Q: The target is a flavodoxin-like domain-containing protein: MKKVSTLIAYFSHSGNTRVVADKIHKIAGGEIFEIVPVNQYPHEYNAVVEQARKELDQDYRPALKTKAENIYSYDLVFIGYPNWWGTIPRPVAAFLPEYDLAGKTIAPFCTHEGSGLGRSVEEIKSICSKSTVMNGLAIRGGNVKNSQEEINTWLLEVGFKD

The starting design is an 85-residue minibinder: MSFENLKSKSDVLKALREIAKIAEESDDAEEVKKILIAFRRALKKKLPEIYSEGDLKKFIDKLLTLDDIEELKRSFKALLFGEPK

Computed backbone of the complex, before any changes:
């Protein structure tokens, strides 16, 4: 069933997740929304790696600059992120509990450098315990430009055709 | 470090993060590799499907060939952090 009210929400640091979000949006339609923390992560690789590690260890929830409007009107919410230390980045962990997602379908997608989905879907299920969480999509960052067939196949599983 | 309670992907990722933390604090690649050997043994015994899934087997095997602690540290980051270097 392709005619559901759809939001594509994502956090992206390097841009890889944004590419996948854009490709999903071209097929699924709906509204696209970037999750943006108030304080940007450092661009230097080792700095972001270490800050993400500390945030995960502390279960830190950063303040978010952007707020999704009309979330209650969507039936399906795609949630996109790079897989940081095996799970969702703390901006995504901050985003999800700010909204009443009960009864909605959540479709996770991640970009990664080798971990796949890790435990990210399990964490989303824990946060969104009253939602239906679909099987996730994992795209290796180096493949995002060539990921269209993989994305199309996954979207059939989520319920989109064409 | 004990791997007696490996039951899920979540446990595997927690263990890998702890080994990576030990590697960051170590000057000795052989110390870290001994922990990885014990982890591999436990993983193969308790969660063989997860061991064979994706790139994990290849990752562990690669780490066990490294003699340089700094290269070992970088390889952990490359697997566990989903951003390009």
């Amino acid at each position: 069933m392709k005619k559901v009210s759809t939001l594509i929400a994502y956090f992206s640091h390097s841009g890889n997740t944004r590419v996948v979000a854009d490709k999903i949006h071209k097929i699924a339609g709906g509204e696209i929304f970037e999750i943006v923390p108030v304080n940007q992560y450092p661009h230097e690789y080792n700095a972001v790696v270490e800050q993400a590690r500390k945030e995960l260890d502390q279960d830190y929830r950063p303040a978010l600059k952007t707020k999704a409007e009309n979330i209650y009107s969507y039936d399906l919410v795609f949630i996109g992120y790079p897989n940081w230390w095996g799970t969702i980045p703390r901006p995504v962990a901050a985003f999800l509990p700010e909204y009443d997602l009960a009864g909605k379908t959540i479709a996770p997608f991640c970009t990664h450098e080798g971990s796949g989905l890790g435990r990210s879907v399990e964490e989303i299920k824990s946060i969104c315990s009253k939602s239906t969480v679909m099987n996730g999509l994992a795209i290796r960052g180096g493949n995002v430009k060539n990921s269209q067939e993989e994305i199309n196949t996954w979207l059939l599983e989520v319920g989109f055709k064409d | 470090m004990s791997f007696e309670n490996l039951k899920s992907k979540s446990d595997v990722l927690k263990a890998l993060r702890e080994i990576a933390k030990i590697a960051e604090e170590s000057d000795d690649a052989e110390e870290v590799k001994k922990i990885l050997i014990a982890f591999r043994r436990a993983l193969k015994k308790k969660l063989p499907e997860i061991y064979s899934e994706g790139d994990l087997k290849k990752f562990i095997d690669k780490l066990l060939t490294l003699d340089d602690i700094e290269e070992l540290k970088r390889s952990f980051k490359a697997l566990l952090f989903g951003e390009p270097k």

Where do they meet?

A: The binder's last helix and tail lie against target loops around Trp84 and Trp85 and the helix bearing Tyr45 and Val49. Its first helix reaches target Leu56 and Arg119. All structures and binding changes here are computed predictions, not observations.

Q: How do phenylalanine in place of binder Leu13 and glutamate in place of Asp55 alter recognition of the target?

A: Predicted recognition improves greatly, making this variant the parent for further changes. Phe13 covers the same target residues as leucine, Gly86, Gly118 and Arg119, and its ring may suit that glycine-rich surface. Glu55 loses aspartate's salt bridge to target Arg140, while binder Lys9 gains one to target Glu122. Neither change can be credited alone.

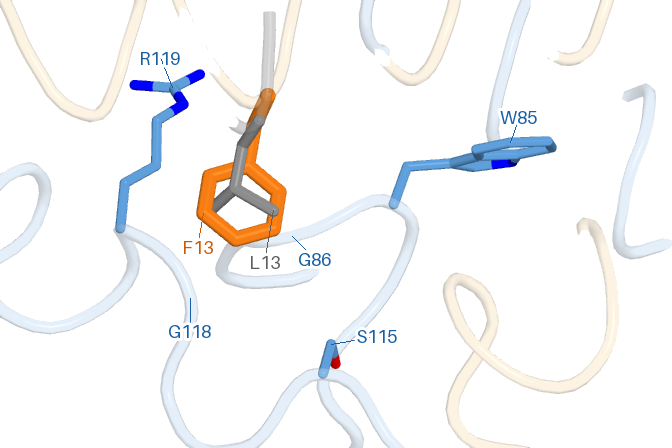
Phenylalanine (orange) replaces binder Leu13 (gray) beside target Gly86, Gly118 and Arg119 (blue). The close-ups each come from a single predicted structure, whose polar contacts are dashed; the text counts only contacts that most of the models share.

Q: What do asparagine in place of binder Phe13 and methionine in place of Gly82 do to the interaction?

A: The modelled interaction is greatly diminished, and no reliable pose emerges. In the parent, Gly82 hydrogen-bonds backbone to backbone with target Asn83. Methionine may crowd that spot, while asparagine removes the ring at 13.

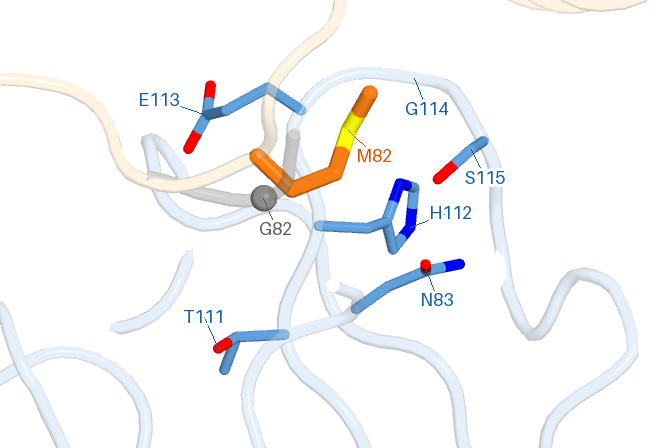
Methionine replaces binder Gly82 near target Asn83, His112 and Glu113.

Q: Are tyrosine in place of binder Lys77 and methionine in place of Phe81 likely to harm binding?

A: Yes, harm is predicted. Tyr77 reaches target Tyr45 and Trp85 but gives up lysine's hydrogen bond to Asn46. Met81 keeps phenylalanine's contacts with target Val48, Val49, Ala52 and Trp84 but loses Trp85, perhaps filling this pocket less well than a ring.

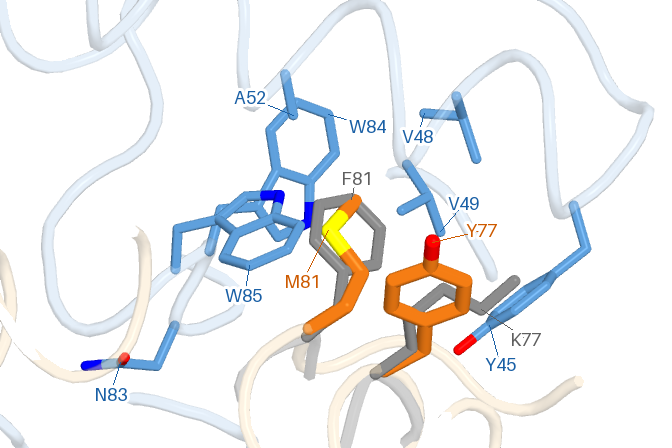
Tyrosine and methionine replace binder Lys77 and Phe81 near target Tyr45, Val49 and Trp85.

Q: How does recognition respond to arginine in place of binder Leu79 and tyrosine in place of Glu83?

A: It is predicted to worsen sharply, leaving the binder's placement uncertain. The parent's Leu79 shares a backbone hydrogen bond with target Ser115, and its Glu83 hydrogen-bonds to target Ser14 and Trp84. Tyrosine probably cannot stand in for that carboxylate.

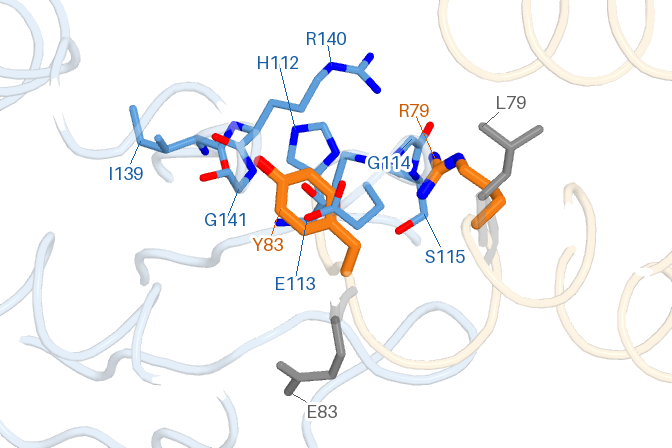
The variant with arginine at 79 and tyrosine at 83 is laid onto the parent's pose, near target Gly114, Ser115 and Arg140.

Q: How do alanine in place of binder Lys21 and glycine in place of Glu83 alter the interaction?

A: The computed interaction is diminished. Lys21 only grazes target Arg53, so alanine has little contact to lose. Gly83 forfeits the bonds to target Ser14 and Trp84, and binder Gly82 trades target Asn83 for Tyr45, suggesting that glutamate holds the tail in position.

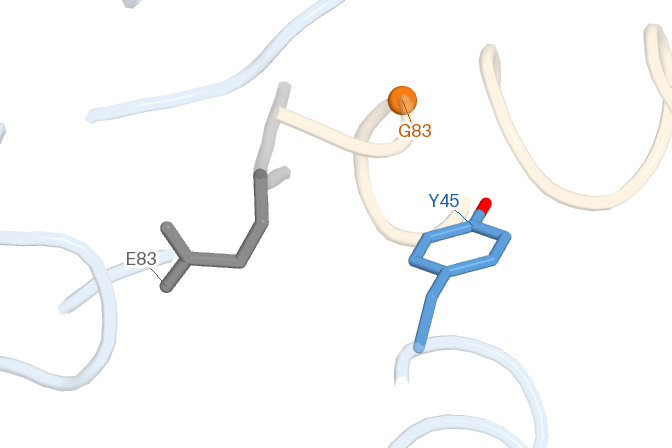
Glycine replaces binder Glu83 near target Tyr45, with the parent laid onto the new pose.

Q: Would valine in place of binder Phe81 and asparagine in place of Gly82 be harmful?

A: Yes, severe harm is expected, with no dependable pose. Valine is probably too short for phenylalanine's pocket, and asparagine may not fit where glycine meets target Asn83.

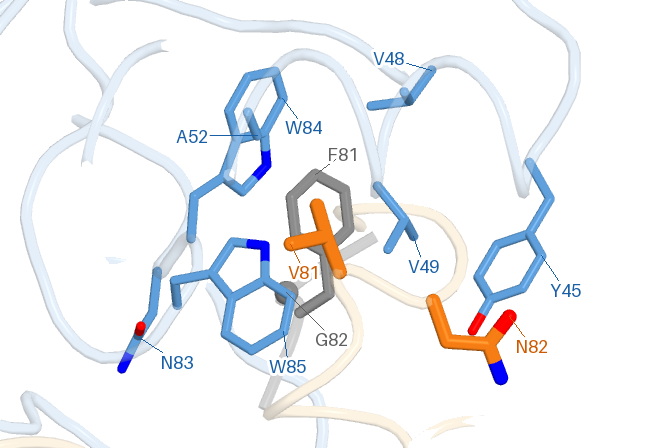
Valine and asparagine replace binder Phe81 and Gly82 near target Val49, Asn83 and Trp84.

Q: How do phenylalanine in place of binder Leu79 and proline in place of Lys85 alter recognition?

A: Predicted recognition improves, and this becomes the parent. Phe79 still hydrogen-bonds to target Ser115 and adds packing against Gly114 and Ser115. Pro85 rests on target Tyr45 as lysine does, and may stiffen the tail. Binder Leu80 also gains a backbone bond to target Gly86. Either change could be responsible.

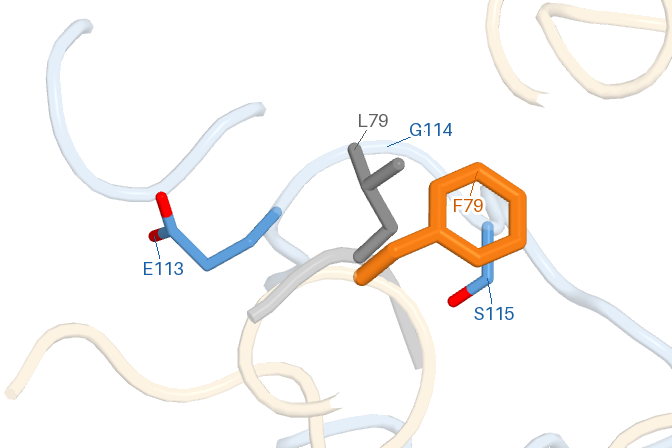
Phenylalanine replaces binder Leu79 beside target Glu113, Gly114 and Ser115.

Q: What happens to the interaction with isoleucine in place of binder Ser10 and tyrosine in place of Glu83?

A: It is diminished in the prediction. Ile10 touches target Arg119 just as serine does. Tyr83 lies against target Tyr45, abandoning glutamate's bonds to Ser14 and Trp84, which seems the likelier cost.

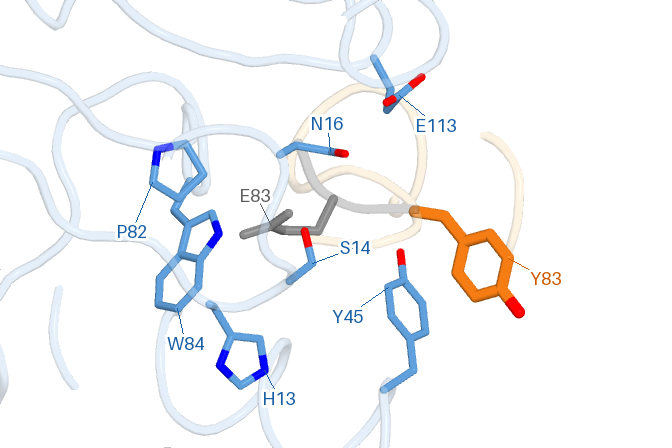
Tyrosine replaces binder Glu83 near target Ser14, Tyr45 and Trp84.

Q: Is binding likely to suffer with isoleucine in place of binder Phe81 and histidine in place of Gly82?

A: Yes, a large loss is predicted, and the binder cannot be placed with confidence. The parent's Gly82 lightly brushes target Pro82, Asn83, Thr111, His112 and Glu113, a space that may be too tight for histidine. Branched isoleucine probably cannot span the pocket as phenylalanine does.

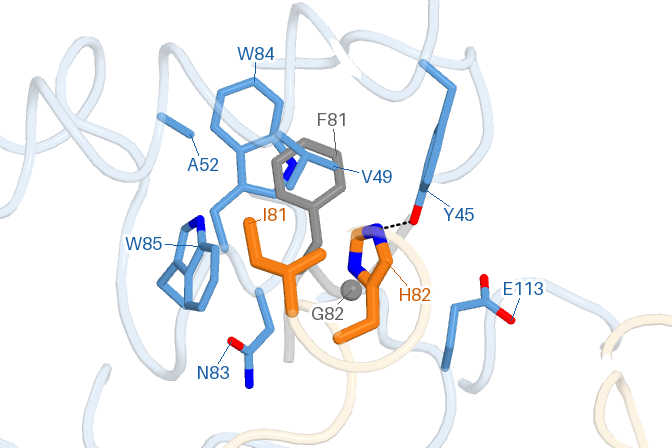
Isoleucine and histidine replace binder Phe81 and Gly82 near target Val49, Asn83, Trp84 and Glu113.

Q: How do leucine in place of binder Phe81 and histidine in place of Pro85 affect recognition?

A: Modelled recognition worsens greatly. Leu81 touches target Tyr45, Val49 and Trp84 but misses Val48, Ala52 and Trp85, which the ring reaches. His85 keeps proline's contact with target Tyr45, while binder Leu80 loses its bond to target Gly86.

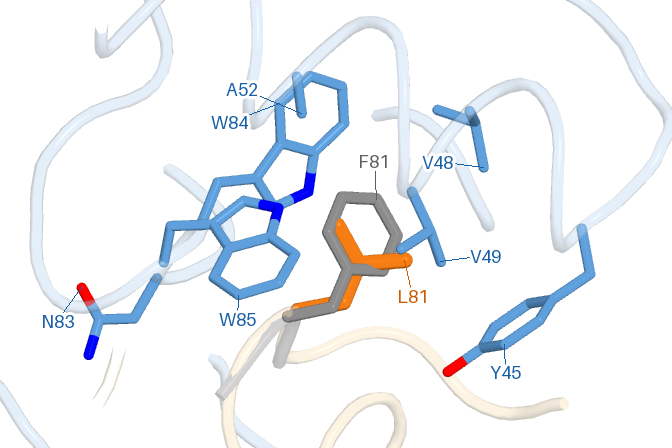
Leucine replaces binder Phe81 among target Val48, Val49, Trp84 and Trp85.

Q: How do phenylalanine in place of binder Glu83 and lysine in place of Pro84 alter the interaction?

A: The predicted interaction is greatly diminished. Phe83 contacts target His13, Ser14, Tyr45 and Val48, but its ring cannot supply glutamate's hydrogen bonds. Lys84 settles against target Glu113, which proline only brushes, though losing proline may loosen the tail.

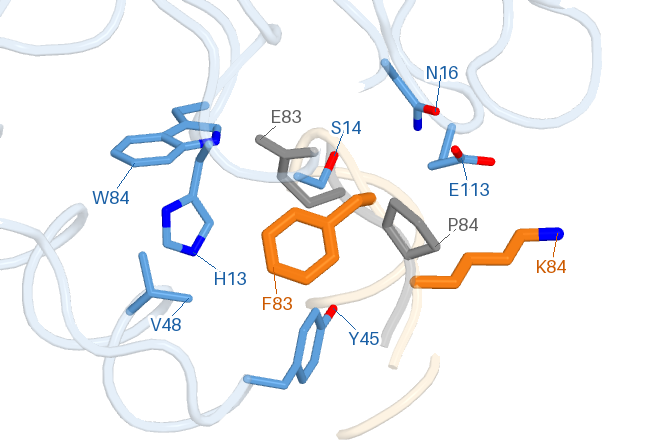
Phenylalanine and lysine replace binder Glu83 and Pro84 near target His13, Ser14 and Glu113.

Q: Are glutamate in place of binder Ser10 and leucine in place of Phe81 likely to be harmful?

A: Yes, weaker binding is expected. Glu10 stays against target Arg119 without forming a salt bridge, and Leu81 again misses much of the pocket. Binder Lys9 regains its salt bridge to target Glu122, which may help explain why the loss is smaller than with the other Leu81 variant.

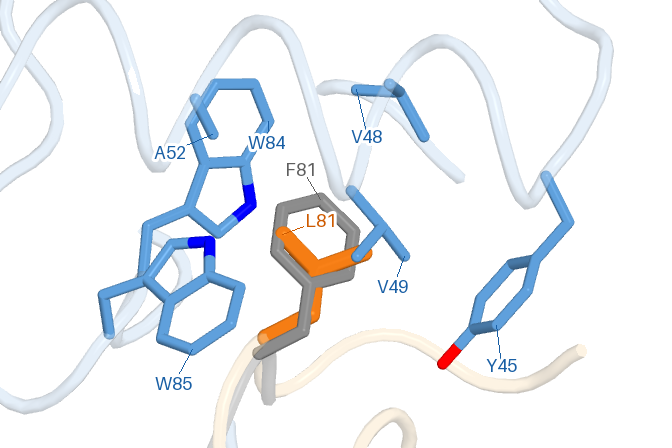
Leucine replaces binder Phe81 beside target Tyr45, Val49 and Trp84.

Q: What do aspartate in place of binder Glu55 and leucine in place of Glu83 do to recognition?

A: Predicted recognition worsens. In this parent Glu55 forms a salt bridge with target Arg140; aspartate keeps it but loses contact with Gly114. Leu83 touches target His13, Ser14 and Tyr45 without hydrogen bonding, again suggesting that packing cannot replace the carboxylate.

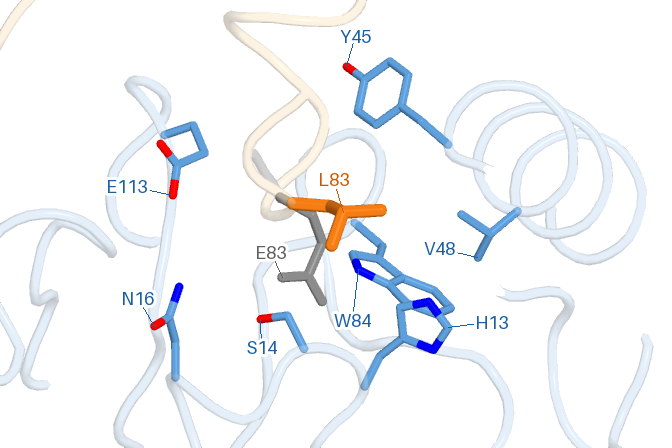
Leucine replaces binder Glu83 near target His13, Ser14 and Tyr45.

Q: How do leucine in place of binder Arg17 and glutamate in place of Asp61 alter the interaction?

A: The computed interaction is enhanced, and this becomes the parent. Arg17 pairs with target Asp57 but sits near the like charge of Arg119. Leucine gives up both, keeps target Leu56 and adds Trp85. Position 61 has no steady target contact either way, so leucine is the likelier cause, though it is not tested alone.

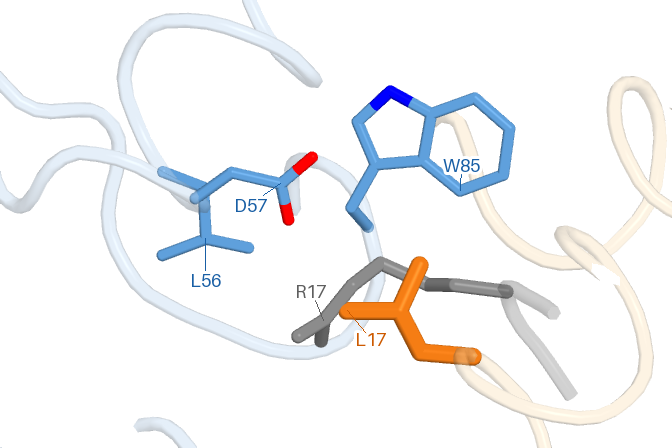
Leucine replaces binder Arg17 beside target Leu56, Asp57 and Trp85.

Q: Would valine in place of binder Ala20 and asparagine in place of Phe79 harm binding?

A: Yes, harm is predicted. Val20 sits more fully against target Trp85 than alanine, and binder Glu24 gains a salt bridge to target Arg53. Asn79 keeps the backbone bond to target Ser115 but loses the ring's packing there, which may outweigh those gains.

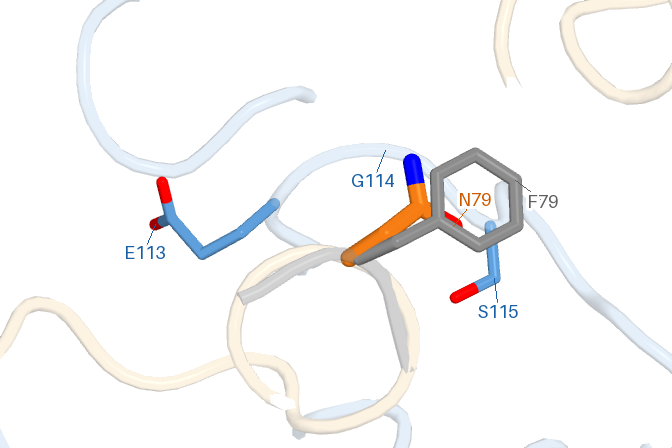
Asparagine replaces binder Phe79 beside target Gly114 and Ser115.

Q: Which design ranks best overall?

A: The one carrying Phe13, Leu17, Glu55, Glu61, Phe79 and Pro85, predicted to be far better than the start: MSFENLKSKSDVFKALLEIAKIAEESDDAEEVKKILIAFRRALKKKLPEIYSEGELKKFIEKLLTLDDIEELKRSFKAFLFGEPP

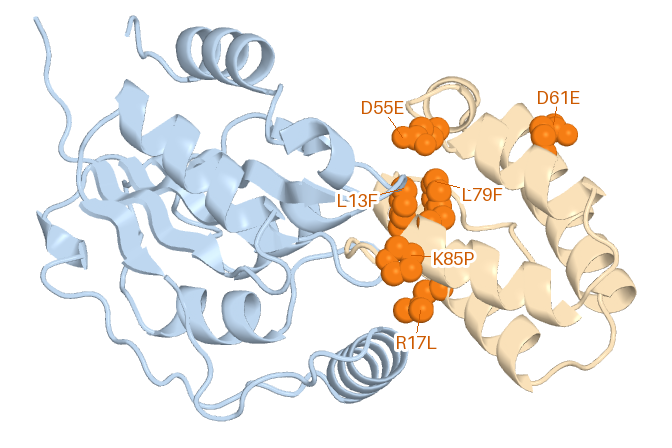
The final complex has the target in pale blue, the binder in pale orange and side chains differing from the start as orange spheres.

Q: What does this target want from a binder?

A: The predictions favor an interface centred on binder residues 79 to 83. Phe81 fills the hydrophobic pocket of target Val48, Val49, Ala52, Trp84 and Trp85, and binder Glu83 offers a carboxylate to target Ser14 and Trp84. The backbones of binder Phe79, Leu80 and Gly82 bond to the target's loops.

Around that core, they favor rings at binder 13 and 79 against glycine-rich loops, and a nonpolar side chain at 17 against target Leu56 and Trp85. The best design also has an acid at binder 55 facing target Arg140, and proline at binder 85 against target Tyr45. Because changes come in pairs, these individual preferences are inferences.

The predictions disfavor aliphatic side chains or methionine at binder 81, uncharged replacements for Glu83, and added bulk at Gly82: every variant carrying one ranks below its parent.